The target is methylmalonyl-CoA epimerase from Blautia.

Target sequence: MAKIDHAAIRTSSYEDAQKFFEDVFDMHMWREIGEKPERKCWFREGIQLCEVSAINTDAENGYDHISIAVDSVEKTMEKIKAYPVKPINDHWFSLPDGTRIELKLLANWKVND

Starting minibinder: SEEGMREALKKRLNRMLVELWRRESSLFRQLFATVDAIERNPTPALRARRAELSARLRVTERQIDILEDIIFDLFPN

Co-folded model of the target and the binder:
Amino acid sequence: MAKIDHAAIRTSSYEDAQKFFEDVFDMHMWREIGEKPERKCWFREGIQLCEVSAINTDAENGYDHISIAVDSVEKTMEKIKAYPVKPINDHWFSLPDGTRIELKLLANWKVND
Amino acid sequence: SEEGMREALKKRLNRMLVELWRRESSLFRQLFATVDAIERNPTPALRARRAELSARLRVTERQIDILEDIIFDLFPN
């Protein structure tokens, strides 16, 4: 079984993006940590926003990663060996285009409850 | 005051967390590049570097998990 734990997006428009997700989608922030200009926040609906500086990281706006909660990280990392993906370590891999994905245990999946 | 000390503690813990996130990001980029390099030209030196970076990343990830849990327990929203 697998569930989306969160999708992480890097943005230099951090506060505007927070308001956008709250206002347009009625999303509910349940956690914010870090310090300006490098904060992270999580919405209960599964969005994570990662603050980046507009001056130094403009090219880094956009997709950061998706975190997927699975029954077994080890078994999942074994299954992906049959596919053209790039294992990075014991719980990160990337799709062929460099799209990185994090695996977590489903037993630890509590953000959306 | 207790309120002022509590705010100072929260700020200090968040600064520590930001430094750990920066370290994690740097280690991840280096590890990713090392995996790419091994695919093109596997050498014992590159494999040793991958193992070192993997170990350092794991330690940093553990430190982040612990610190995030502490912050969440002390300053729930």

All structures, and all gains, losses and neutral effects described here, are computed rather than measured.

What happens when the binder takes R to K at position 22, L to A at 31, E to Q at 39 and E to L at 68? The result scores far below the starting design. No reliable bound pose emerges, so only the original contacts can be described. In the binder's first helix, R22 forms a salt bridge with target E38, L31 rests against target I88 and E39 grazes target K86. In the second, E68 pairs with target R31. Losing that charge pair and shrinking L31 may both be costly, but the mutations cannot be separated.

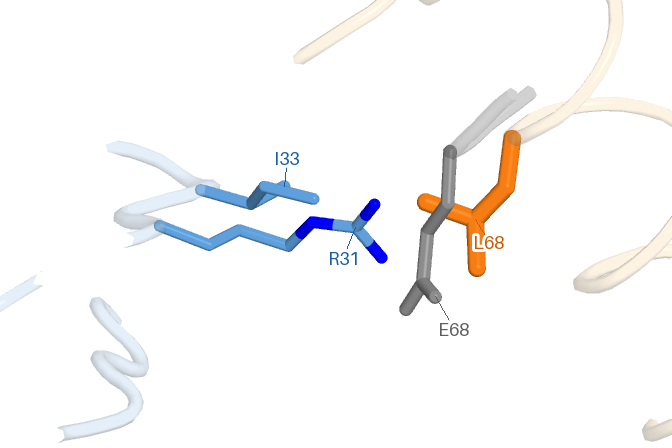
E to L at binder position 68 beside target R31 and I33, with the old side chain gray, the new one orange and target residues blue. In every panel, a dashed line is a polar contact in that particular model; the text follows the consensus of the predictions, so the two can differ.

How does the binder fare with W to M at position 21 and E to L at 61? The pair is predicted to be severely damaging, again without a reliable pose. In the starting design, still the running best, W21 in the first helix covers target I33, G34 and K40, while E61 in the second hydrogen-bonds to target H91 and W92. Methionine lacks the broad ring and leucine's side chain cannot hydrogen-bond, so either could be responsible.

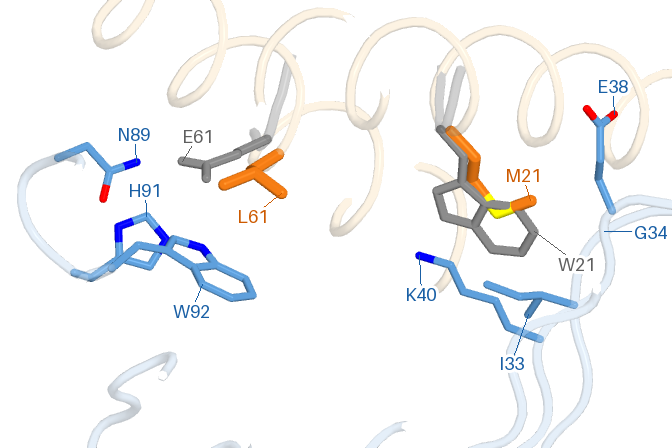
W to M at position 21 and E to L at 61, with target residues including I33, K40, H91 and W92.

What about F to L at position 28, on its own? This is predicted to be beneficial and becomes the running best. F28, in the first helix, touches target I88, W92 and R100, whereas leucine touches only W92. Elsewhere, binder F32 reaches target R100, binder S54 hydrogen-bonds to target N89, and binder E61 settles against target H91. The smaller hydrophobic side chain may let the surrounding residues sit better.

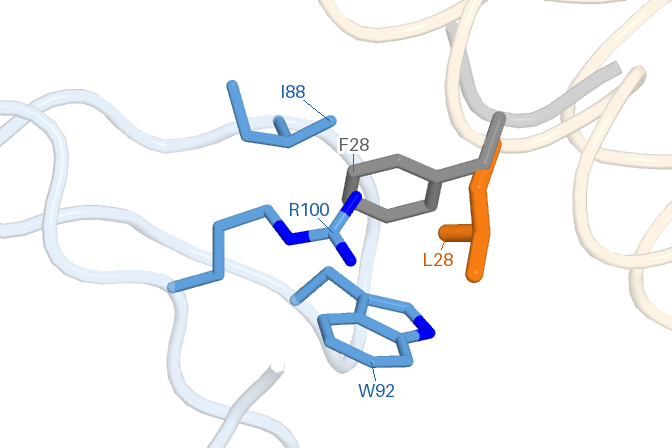
F to L at position 28, with target I88, W92 and R100.

With L28 in place, what follows from V to I at position 18 and I to V at 71? Predicted binding is stronger, and both mutations are carried forward. In the first helix, the longer I18 keeps valine's contact with target E38 and extends to E35. In the second, V71 meets target I33, where isoleucine had no steady partner. The binder's terminal N77 also reaches target E32. Both swaps keep a branched hydrophobic side chain and plausibly refine the fit, though neither is tested alone.

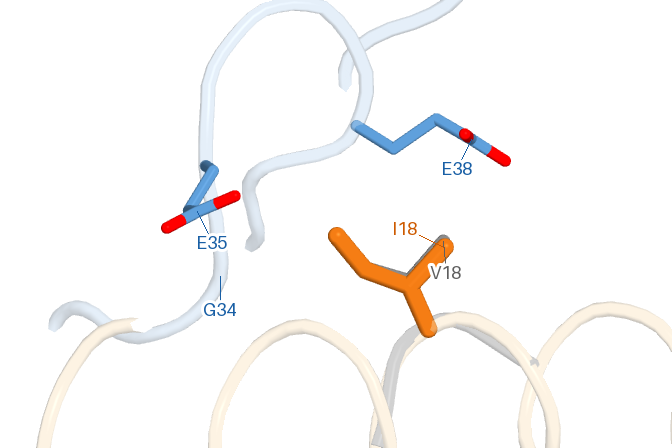
V to I at position 18, with target G34, E35 and E38.

Does anything change with R to Y at position 22 and E to R at 24? The combination is predicted to be neutral, and the running best stays. In the first helix, Y22 replaces the salt bridge to target E38 with a hydrogen bond and close packing. R24 puts a positive charge near target K40, which glutamate only brushed, and binder I18 loses target E35. Tyrosine may be an adequate substitute for arginine, or gains and losses may cancel.

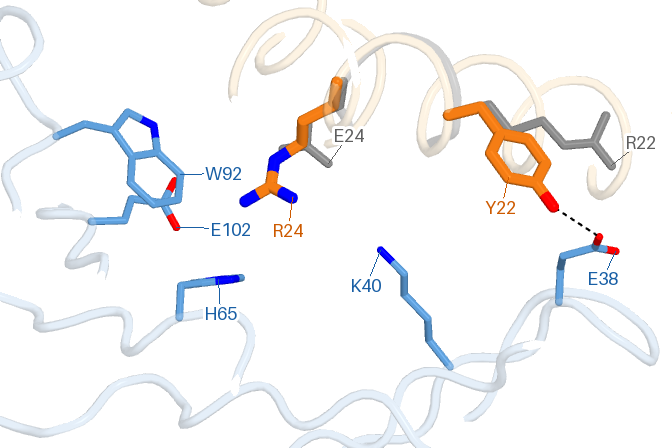
R to Y at position 22 and E to R at 24, with target residues including E38 and K40.

Now take I to V at position 18, L to Q at 28, F to L at 32 and F to R at 72: what is the effect? These are expected to reduce affinity sharply. In the first helix, V18 gives up target E35 and L32 gives up target W92, although Q28 adds a hydrogen bond to target R100. In the second, F72 lay against target W30 and R31, whereas arginine ends up near the like-charged target K110. Binder R50 also loses its hydrogen bond to the backbone of target I88. Reduced packing and charge repulsion are both plausible causes.

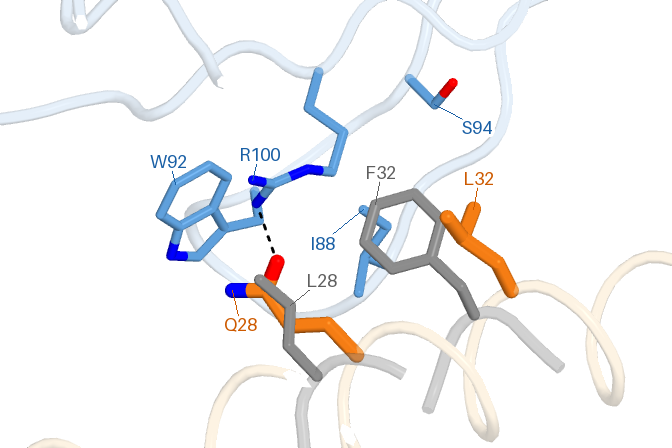
L to Q at position 28 and F to L at 32, with target I88, W92, S94 and R100.

What does E to H at position 68 do by itself? It is predicted to be deleterious. Histidine touches target I33 and W42 from the second helix, just as glutamate does in the running best. The losses lie elsewhere: binder D69 no longer pairs with target R31, and binder N77 leaves target E32. An acidic side chain may help hold this end of the binder near R31, or the ring may nudge its neighbours away.

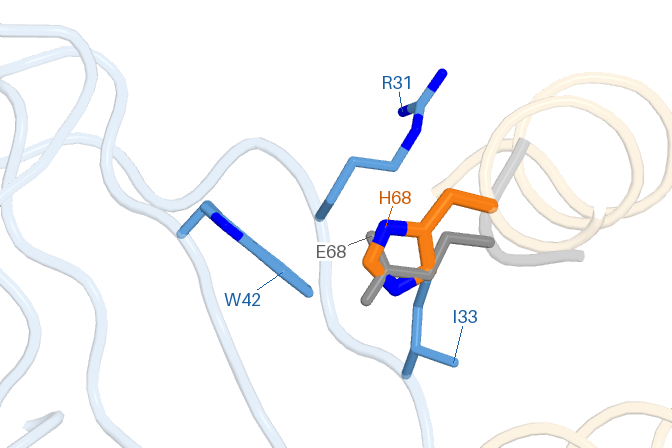
E to H at position 68, with target R31, I33 and W42.

And L to V at position 17? It is predicted to be tolerated, with no clear gain, so it is not adopted here. Both side chains reach from the first helix to target I33, although binder I18 loses target E35. A shorter hydrophobic side chain appears sufficient.

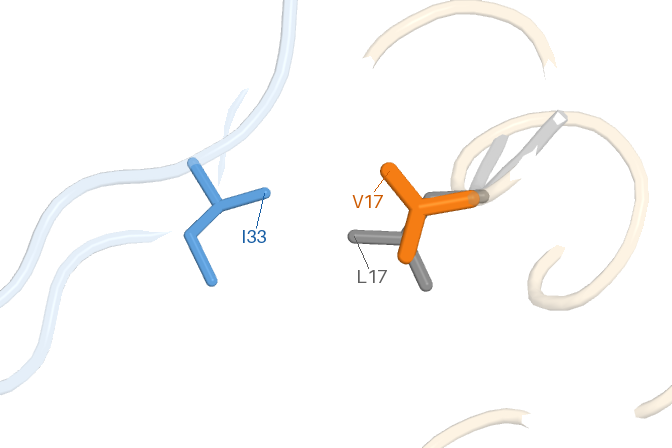
L to V at position 17, with target I33.

Where do L to A at position 17, I to F at 18, L to Y at 31 and L to F at 57 leave the design? It scores far below the running best. A17 no longer reaches target I33, while F18 spreads over target I33, G34, E38, R39 and K40. Y31 hydrogen-bonds to the backbone of target P87, and F57, in the second helix, moves against target I88 and W92. Binder L28 and F32 both lose W92. The added rings may displace useful packing, so touching more of the target need not mean fitting it better.

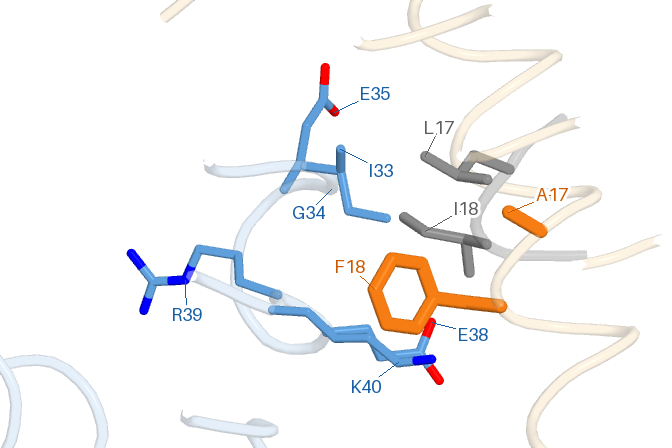
L to A at position 17 and I to F at 18, with target residues including I33, G34, E38 and K40.

What comes of R to Y at position 15, L to V at 17, E to A at 19 and F to E at 32? This set is expected to enhance affinity, and all of it enters the running best. In the first helix, Y15 lies against target E35 in place of arginine's salt bridge, V17 keeps target I33, and position 19 has no steady contact either way. Binder E32 gives up phenylalanine's contact with target W92 but retains I88 and forms a salt bridge with R100. Binder N14 gains a hydrogen bond to target E35, and binder L28 reaches R100. The new charge pair is an appealing explanation, but its contribution is not isolated.

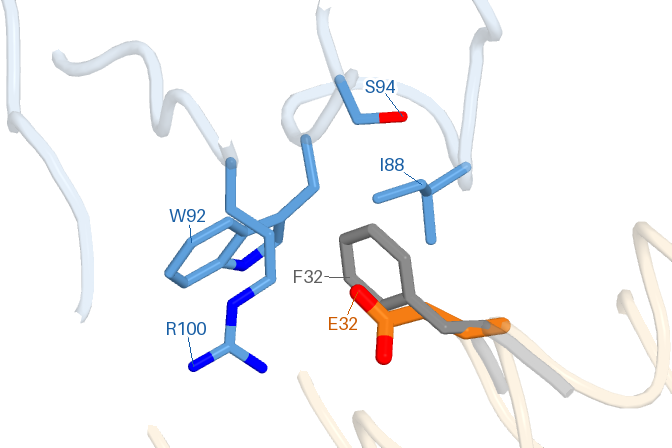
F to E at position 32, with target I88, W92, S94 and R100.

Does E to A at position 52 matter? The prediction is neutral, and the mutation is not kept. Neither side chain at this second-helix position holds a contact with the target, which probably explains the indifference.

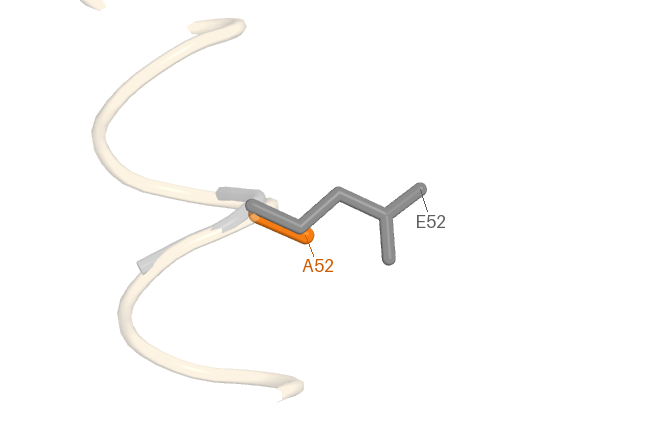
E to A at position 52, with no target residue close enough to draw.

How about Y to R at position 15, I to S at 18, R to K at 50 and D to T at 69? Predicted binding is weaker. In the first helix, R15 only skims target E35, and the small, polar S18 loses most of isoleucine's contact with target G34, E35 and E38. In the second, K50 fails to keep the hydrogen bond to target I88, and T69 drops aspartate's salt bridges to target R31 and K110. Every mutation thins an existing contact, so the cost may be shared.

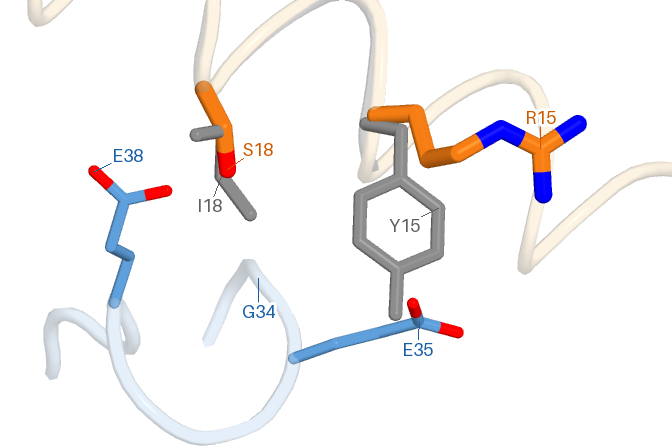
Y to R at position 15 and I to S at 18, with target G34, E35 and E38.

What is the effect of S to A at position 25 with R to A at 40? The design scores level with the running best, which is retained. Neither first-helix position has a steady target contact before or after. Binder N77 loses target R31, apparently at little cost.

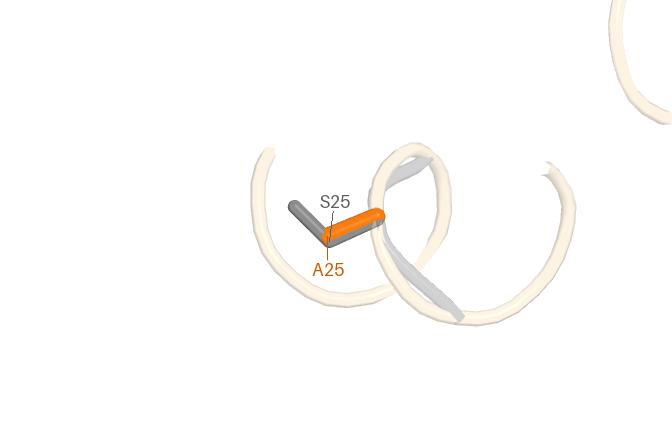
S to A at position 25, with no target residue near enough to show.

And S to A at position 25 alone? This too is predicted to be neutral and is left behind. Position 25 still makes no steady contact. Read together, these two trials suggest that binder R40 also contributes little.

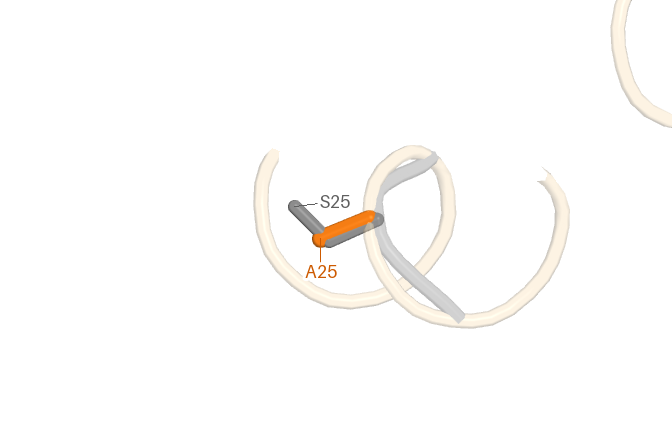
S to A at position 25, with no target residue within drawing range.

What results from W to Y at position 21, E to A at 39, E to D at 61 and E to I at 68? The group is predicted to be strongly deleterious. Y21 keeps target K40 but no longer covers I33 and G34, and A39 loses a faint contact with target K86. D61 preserves the hydrogen bonds to target H91 and W92. I68 loses the salt bridge to target R31 and only grazes I33 and W42. Binder R50 also lets go of target I88. The contacts point more to positions 21 and 68 than to 61, without settling the matter.

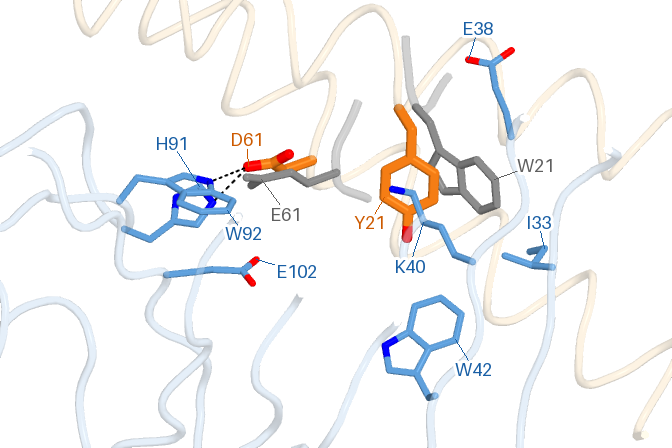
W to Y at position 21 and E to D at 61, with target residues including I33, K40, H91 and W92.

How do L to D at position 28 and N to K at 77 compare with the running best? They score below it. D28 loses target W92 and makes only slight contact with R100, despite the opposite charge. At the binder's tail, K77 shifts from target R31 and E32 to M29 and W30. Binder S54 also loses target N89. Aspartate may be too short and polar to replace leucine against a tryptophan, though K77 could contribute.

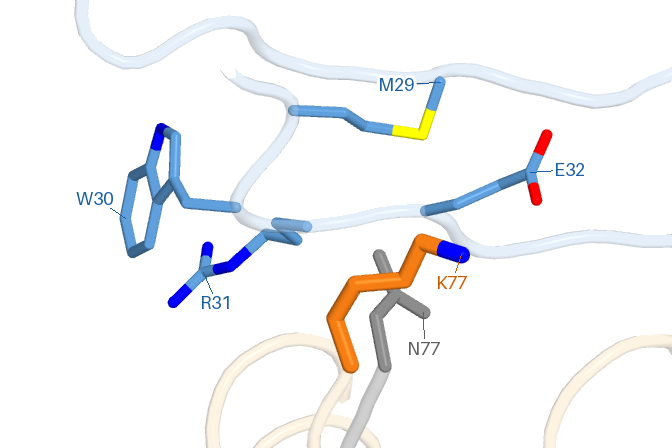
N to K at position 77, with target M29, W30, R31 and E32.

What happens with L to V at position 28, E to K at 32, D to T at 36 and N to D at 77? Predicted binding is much weaker. V28 keeps target R100 but falls short of W92. K32 still touches target I88 but cannot pair with the positive R100. T36, also in the first helix, trades a salt bridge to target K86 for a hydrogen bond. D77 has no steady contact, and binder D69 loses target K110. The lost charge pairs and reduced packing probably add up.

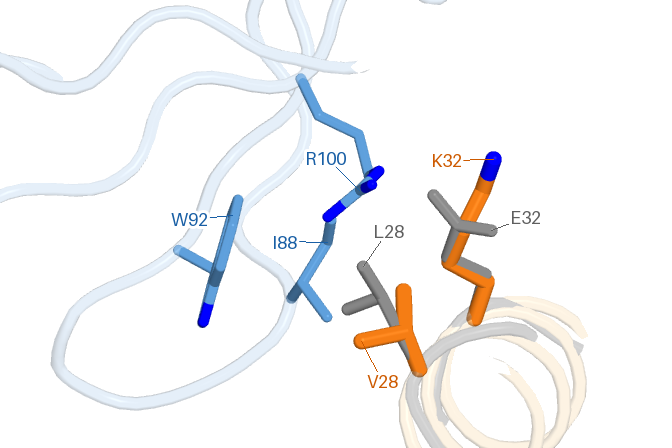
L to V at position 28 and E to K at 32, with target I88, W92 and R100.

The best design overall comes from the tenth trial and scores far above the start, with a confidently predicted interface. It carries R to Y at 15, L to V at 17, V to I at 18, E to A at 19, F to L at 28, F to E at 32 and I to V at 71.

Final minibinder: SEEGMREALKKRLNYMVIALWRRESSLLRQLEATVDAIERNPTPALRARRAELSARLRVTERQIDILEDIVFDLFPN

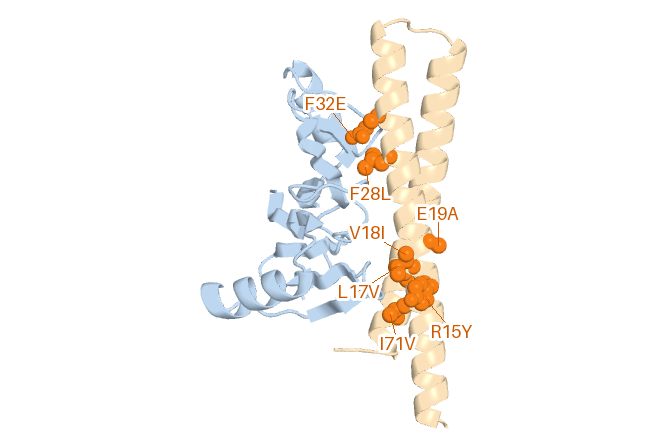
The whole final complex, with the target pale blue, the binder pale orange and side chains that differ from the start as orange spheres.

The predictions favor a binder that covers two patches of this target. Along target W30 to K40, they favor the broad ring of binder W21, modest hydrophobic side chains at 17, 18 and 71, and aromatic ones at 15 and 72. Around target K86 to W92, they favor leucine over phenylalanine at binder position 28, with L31 and V35 against target I88. Hydrogen bonds from binder R50, S54 and E61 complete that patch.

The favored charges complement the target: acidic binder residues at 32, 36, 68 and 69 face target R100, K86, R31 and K110, while binder R22 and R58 face target E38 and D90. Binder positions 25, 40 and 52 appear to accept alanine.

The predictions argue against replacing W21 or the interface acids, putting a polar or shorter side chain at 28, placing positive charge at 32 or 72, and adding several bulky rings at once. The clearest evidence is for L28 and E68, whose positions are tested alone; the other warnings rest on mutations made in groups.